Student: A tyrosine sits on one of the target's helices, among the leucines, valines and polar residues that make up this site. The target is a bacterial TrmH family RNA methyltransferase, and the design is an 89-residue minibinder.

Target: MTGYFGIGIFMPKNETNMGTLWRSAAILGASFIFTIGKRYKKQSTDTNKSWTEIPLYHYTDFEDFFRHLPYSCQLVAVELDGKAVPVEQFRHPERCVYLLGAEDHGLPPTVLAKCHHLVQLPGETSLNVASAGTVVLYDRHLKSALAKQL

Starting binder: GDDDFEKVLDNEENFGGDDEKLLKFVKKMMKKLLKKYGADTDEILKAVDTDMEIFKVVVKDNKKQGIPFKESIQVGKQLLRLFKKALEN

The predicted pose of the binder on its target:
Amino acid sequence: MTGYFGIGIFMPKNETNMGTLWRSAAILGASFIFTIGKRYKKQSTDTNKSWTEIPLYHYTDFEDFFRHLPYSCQLVAVELDGKAVPVEQFRHPERCVYLLGAEDHGLPPTVLAKCHHLVQLPGETSLNVASAGTVVLYDRHLKSALAKQL
Amino acid sequence: GDDDFEKVLDNEENFGGDDEKLLKFVKKMMKKLLKKYGADTDEILKAVDTDMEIFKVVVKDNKKQGIPFKESIQVGKQLLRLFKKALEN
Repeated sequence: MTGYFGIGIFMPKNETNMGTLWRSAAILGASFIFTIGKRYKKQSTDTNKSWTEIPLYHYTDFEDFFRHLPYSCQLVAVELDGKAVPVEQFRHPERCVYLLGAEDHGLPPTVLAKCHHLVQLPGETSLNVASAGTVVLYDRHLKSALAKQL
Repeated sequence: GDDDFEKVLDNEENFGGDDEKLLKFVKKMMKKLLKKYGADTDEILKAVDTDMEIFKVVVKDNKKQGIPFKESIQVGKQLLRLFKKALEN
């Protein structure tokens, strides 16, 4: 079961994280990537065309994003800390959107209150946001591949 | 040994900052884990290739951005932990 999913960053600090996450998301079968609140200072969408075949959406703020959440998608926040379910125990919804916070601010409490699930990566050292997103999507891909074998 | 990849990964000097050594080690450990749990089917082996393509993207982009090599080690560690846990269940 591949399902339908997107992944994005709330208030991203720089374009480099978006490029890495975009490539990873495309390889792992995501339908789209997005930003909330970030305006491009310089466009870097012209770099690796073979990995950027999925669309990138820009939302003005969280309310704009939430209003356009794809049909039946559950919203999954990726958090470092303690109220979140460890990702290894998480059952990825068939239709969902993963939301990452900026490395220095995370996700505001008002945004977290709207999320259907909170998940955390194992370990004590935070990863940069692109690596964190890649690990979460890797877990989805791994569990899907193993489920087909059982 | 092949049953304690965390000890090898926790010692950064085992890799000398060499991306290819890290990539080879992670791939080797994934294949050993598949054999240990009897899960080395063609379909799962193809999934390992996808996993390694993703890890390679992260490792190369981290180096290009000047992100410390230890962060790439941490990504590899997380991938192997998740891989092992999934095979155990």

How do the two meet?

Tutor: Every binding outcome here is judged from the interface of a predicted structure, so both structures and outcomes are computed rather than measured. The binder's third helix runs past the target's T20, I27 and H141, while its fourth lies against the target's P122, L127 and L142. Both reach that tyrosine, Y138.

Student: What happens with Q to M at position 74 and V to Y at position 75, in the fourth helix?

Tutor: The pair gives a predicted loss. Binder Q74 only grazes target L127, whereas M74 rests against T125 and L127. Binder Y75 trades valine's contact with L127 for the target's S131, T134 and V135, while binder V58 loses T134. The ring may crowd its neighbours, but neither change is tested alone.

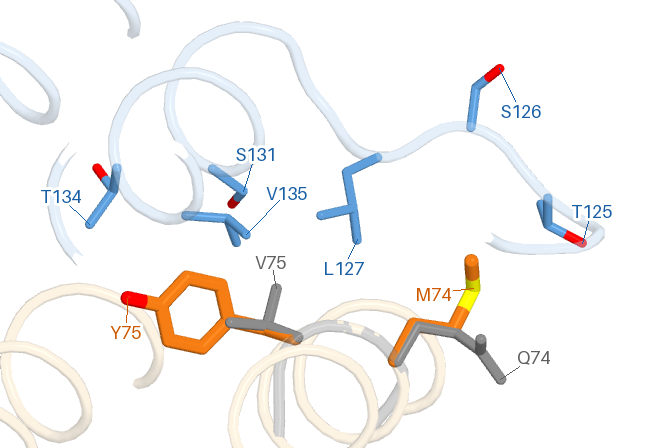
Q to M at position 74 and V to Y at position 75 near T125, L127, S131, T134 and V135, with old side chains gray, new ones orange and target residues blue. Dashes in these pictures mark polar contacts in a single prediction; the text follows the consensus of the predictions, so the two can differ.

Student: And E to Y at position 43 with T to L at position 50, in the third helix?

Tutor: The prediction is about level. Binder Y43 replaces glutamate's hydrogen bond to target Q149 with one to K148, and lies against A145, K148 and Q149. Binder L50 keeps threonine's contact with target H141 and adds I27. The broader contact brings no clear benefit, so the start remains the incumbent.

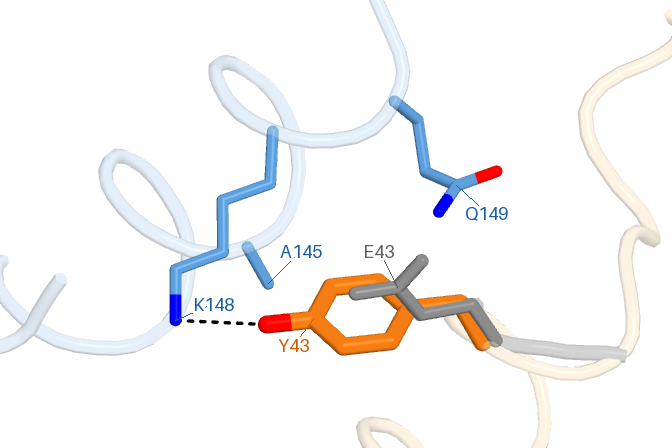
E to Y at position 43, beside the target's A145, K148 and Q149.

Student: What about V to S at position 58, further along that helix?

Tutor: That is a predicted loss. Binder V58 sits against target T134, but serine finds no lasting partner, and binder L82 and A86 lose the target's Y138 and L142 respectively. A small hydroxyl probably cannot replace valine's nonpolar surface.

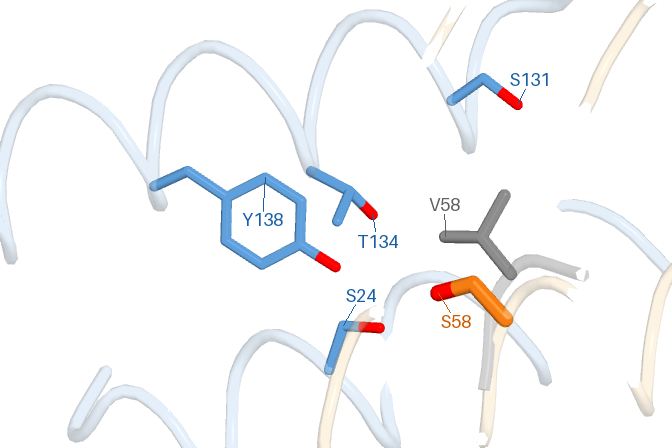
V to S at position 58, with the target's S24, S131, T134 and Y138.

Student: How does L to M at position 79 fare?

Tutor: It brings a predicted gain and becomes the incumbent. Both side chains lean on target Y138 from the fourth helix. The backbone hydrogen bond from position 79 to Y138 drops out in this model, while binder D51 gains a hydrogen bond to target H141. Flexible, unbranched methionine may settle more easily against the ring.

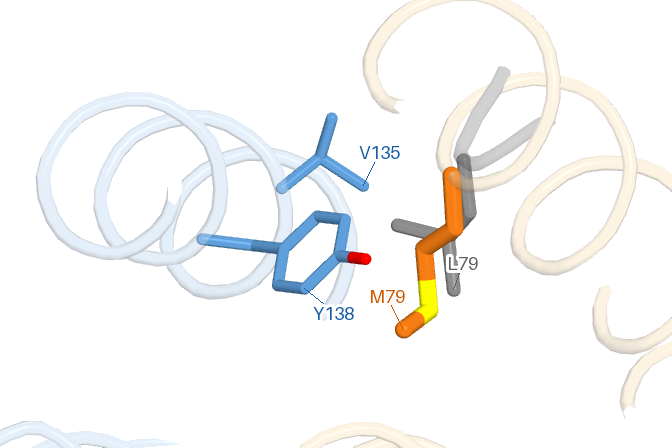
L to M at position 79, next to the target's V135 and Y138.

Student: Then N to T at position 62 together with F to N at position 83?

Tutor: This variant is a predicted gain, and both changes carry forward. Binder position 62, in the third helix, only brushes the target either way. In the fourth, N83 keeps phenylalanine's contact with target L142 and adds a hydrogen bond to Y138. Binder Q65 also switches its hydrogen bond from target T20 to N17. An amide is a plausible partner for tyrosine's hydroxyl, though the credit cannot be assigned to either change.

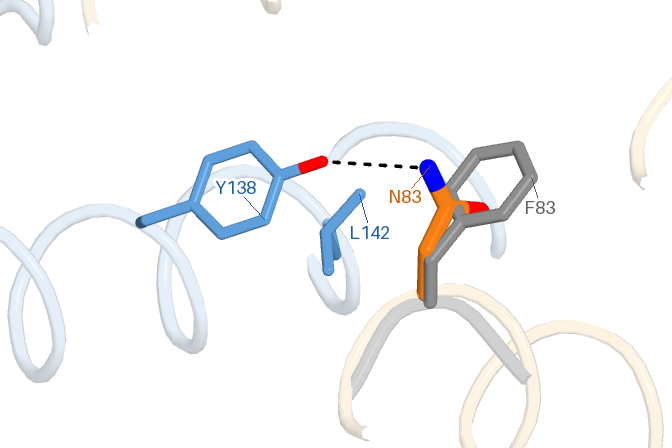
F to N at position 83, with the target's Y138 and L142.

Student: What does E to M at position 53 do?

Tutor: It leaves the prediction essentially unchanged, so the incumbent stays. Both side chains touch target I27 from the third helix, which suggests that this contact doesn't depend on the charge.

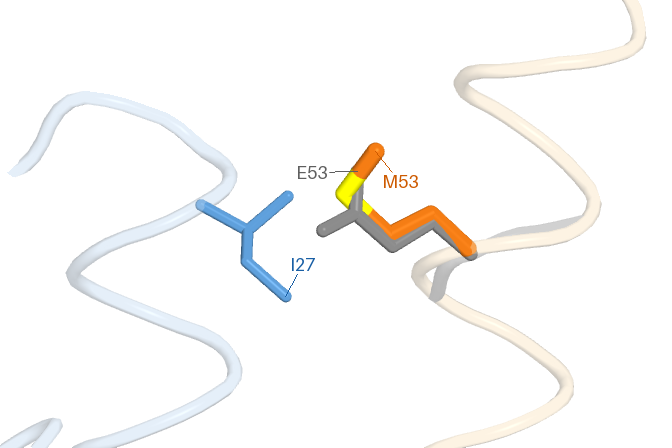
E to M at position 53, beside the target's I27.

Student: And L to K at position 82, in the fourth helix?

Tutor: A large predicted loss follows. The incumbent's L82 lies against target E88 and D139. Lysine touches Y138 and forms a salt bridge with D139, but leaves E88. Elsewhere, binder D61 loses its salt bridge to target R23, and binder Q78 its hydrogen bond to target P122. The new ion pair may not repay the cost of taking water away from lysine's charge.

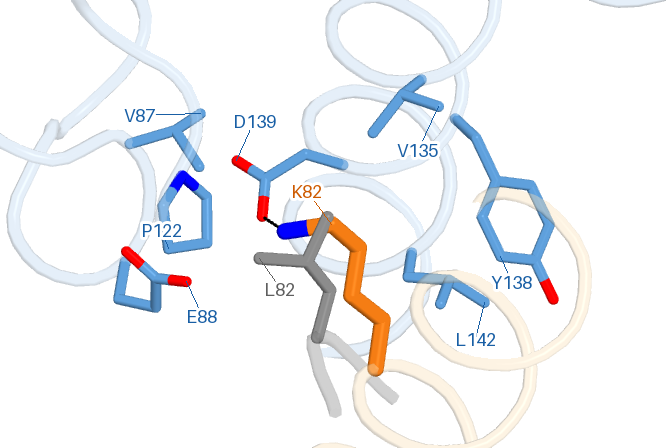
L to K at position 82, among the target's V87, E88, Y138 and D139.

Student: One turn away, what about Q to W at position 78?

Tutor: Neither gain nor loss is predicted, and Q78 stays. Glutamine hydrogen-bonds to the backbone of target P122 and touches P122 and V135. Tryptophan gives up the bond but spreads onto the target's V87, E88 and L121 as well. The added surface perhaps just offsets the missing bond.

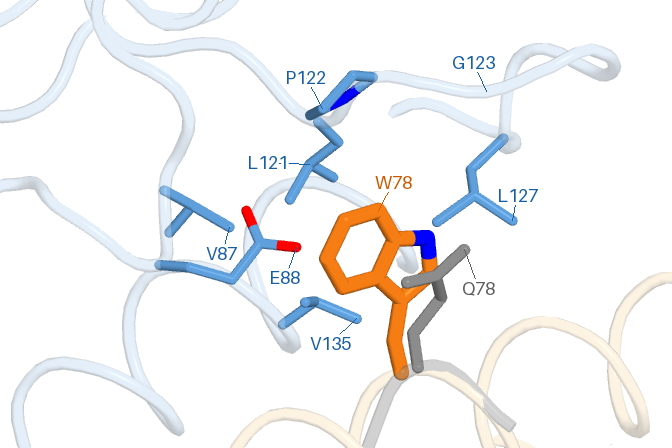
Q to W at position 78, with the target's V87, E88, L121, P122 and V135.

Student: Suppose T to R at position 50 comes with I to Q at position 54?

Tutor: Together they produce a large predicted loss. Binder position 50 only skims the target before and after. Binder I54 rests on the target's I27 and L28, and glutamine keeps those while reaching S24 and T134. A polar amide may be poorly satisfied on that greasy patch, although the arginine could also be responsible.

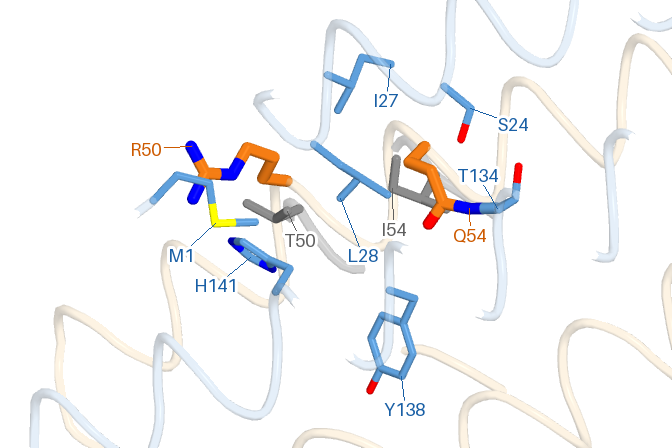
T to R at position 50 and I to Q at position 54, near the target's S24, I27, L28, T134 and H141.

Student: What comes of V to N at position 75?

Tutor: The predicted loss is large. Binder V75 nestles against target L127, whereas asparagine only grazes S131 and V135. The hydrogen bonds from binder D61 and Q65 to target T20 and N17 also disappear. Asparagine is not far from valine in size, so polarity or shape is the likelier problem.

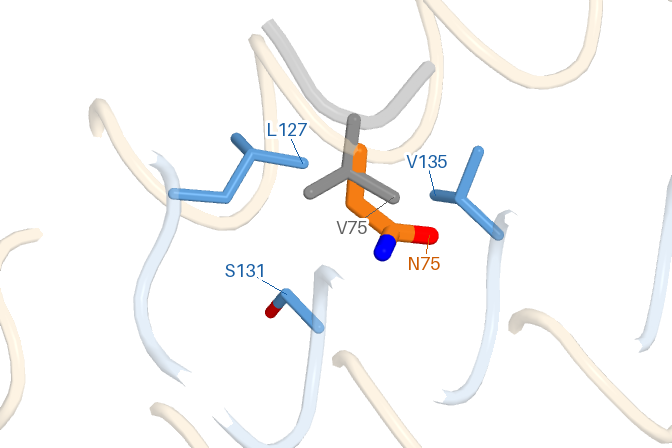
V to N at position 75, with the target's L127, S131 and V135.

Student: And V to T at position 57, in the third helix?

Tutor: That comes out about even in the prediction and isn't kept. In the incumbent, V57 lightly brushes the target's T20, R23, S24 and I27, while threonine settles against R23. The shapes are similar, and this spot seems to tolerate a hydroxyl.

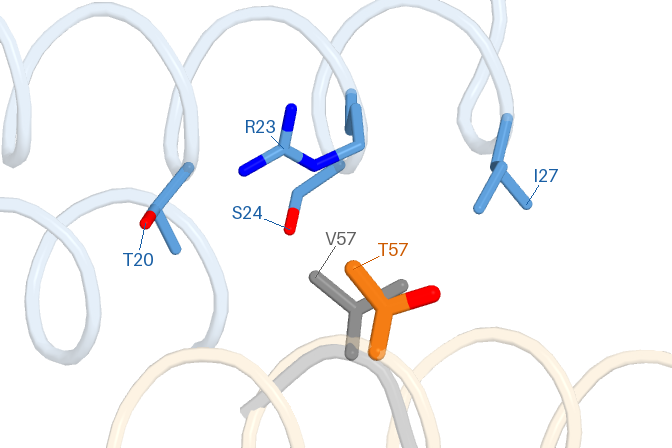
V to T at position 57, near the target's T20, R23, S24 and I27.

Student: How about V to W at position 75?

Tutor: It gives a large predicted loss. Where valine meets target L127, the tryptophan variant cannot be placed reliably on the target, so it has no contacts to interpret. The indole may simply be too bulky.

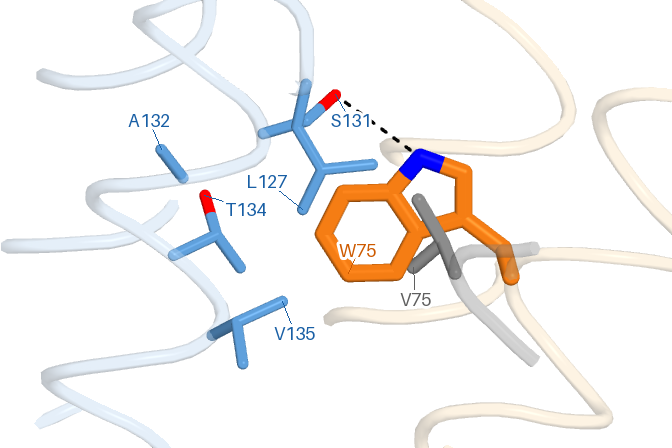
V to W at position 75, with the target's L127, S131, A132, T134 and V135.

Student: And V to S at position 75?

Tutor: Serine also brings a large predicted loss. Valine's contact with target L127 dwindles to a faint touch on L127 and S131, and binder E71 loses its hydrogen bond to S131. Serine probably offers too little nonpolar surface, and V75 stays.

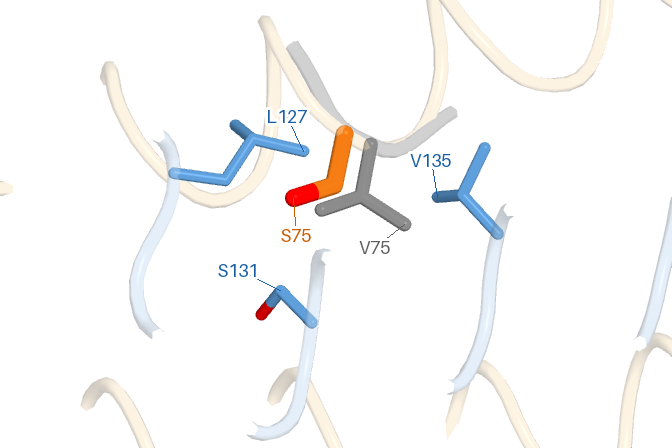
V to S at position 75, beside the target's L127, S131 and V135.

Student: What happens with I to A at position 54?

Tutor: The result is a predicted gain and a new incumbent. Alanine keeps isoleucine's contacts with target I27 and L28 and adds S24. Binder M30 now reaches target Y138, and binder T41 and I44 meet target Q149, although binder D51 loses a hydrogen bond to Y138. A smaller nonpolar side chain may let the third helix seat more snugly.

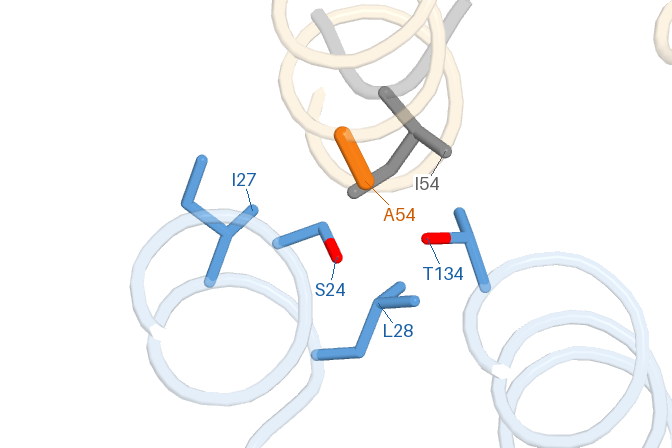
I to A at position 54, with the target's S24, I27, L28 and T134.

Student: In the same helix, what of D to T at position 61?

Tutor: That change is a large predicted loss. Both residues touch target T20 and hydrogen-bond to it, so the contacts don't explain the result. Aspartate's charge near target R23 might matter, since some earlier models show a salt bridge there.

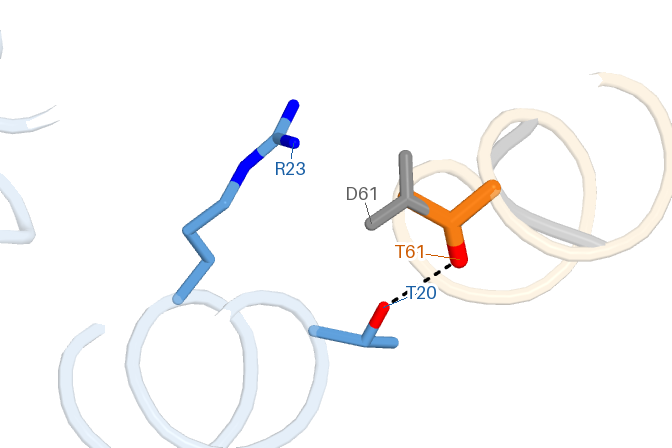
D to T at position 61, near the target's T20 and R23.

Student: And Q to Y at position 65?

Tutor: The prediction hardly moves, so Q65 stays. Either side chain rests on target T16 from the third helix, and the ring finds no additional partner.

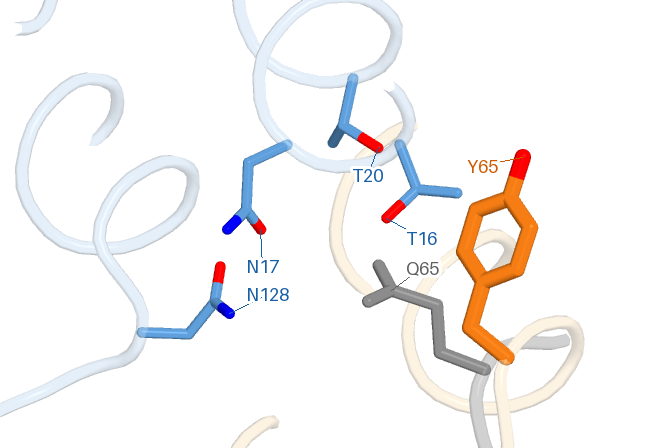
Q to Y at position 65, with the target's T16, N17, T20 and N128.

Student: How does V to M at position 58 compare?

Tutor: It is roughly a predicted tie, and the incumbent stands. Methionine covers target S131 and T134 just as valine does, and new contacts elsewhere, such as binder V75 with target V135, bring no clear advantage. Set beside serine, this suggests that nonpolar character matters more here than exact length.

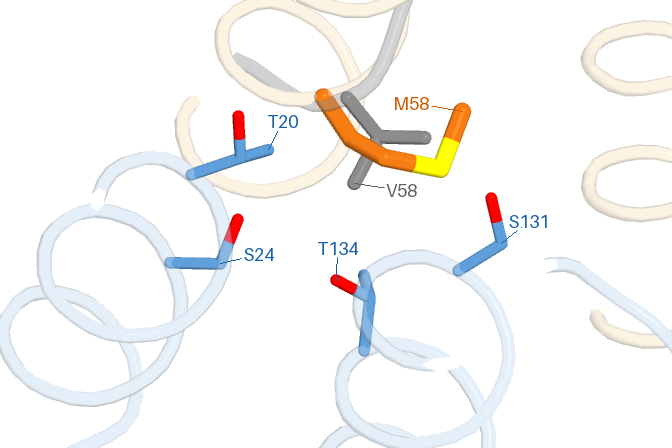
V to M at position 58, among the target's T20, S24, S131 and T134.

Student: Which design ranks highest overall?

Tutor: It combines I to A at position 54, N to T at position 62, L to M at position 79 and F to N at position 83. It shows a large predicted gain over the start, and its interface is modelled with confidence.

Best design: GDDDFEKVLDNEENFGGDDEKLLKFVKKMMKKLLKKYGADTDEILKAVDTDMEAFKVVVKDTKKQGIPFKESIQVGKQMLRLNKKALEN

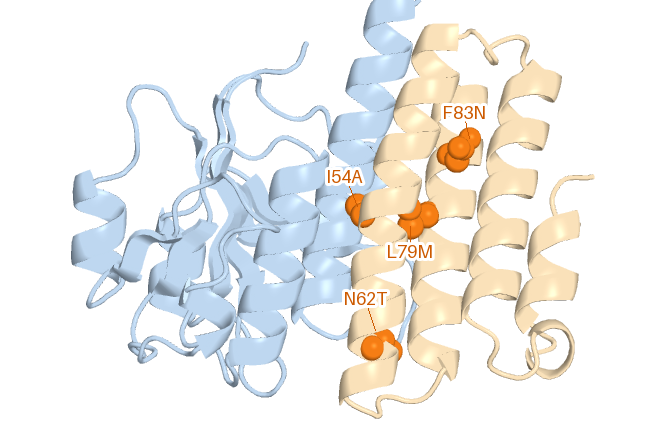
The whole final complex, with the target pale blue, the binder pale orange and the side chains that differ from the start as orange spheres.

Student: So what does this target want from a binder?

Tutor: The predictions favor two helices with nonpolar side chains sized to their places. On the binder's third helix, that means a small A54 against target S24, I27 and L28, and valine or methionine at 58 against S131 and T134. On the fourth, it means V75 against target L127, M79 against Y138, and L82 beside V87, E88, Y138 and D139.

Among polar residues, they favor keeping binder D61 at target T20. Binder N83 offers target Y138 a hydrogen bond, though its benefit is seen only alongside T62. Binder positions 43, 53, 57, 65 and 78 tolerate the alternatives tried, as does 50 with leucine, so extra contact alone is no guarantee of a gain.

They argue against polar or bulky aromatic residues at binder position 75, serine at 58, threonine at 61, arginine at 50 combined with glutamine at 54, and lysine at 82, even with a salt bridge on offer.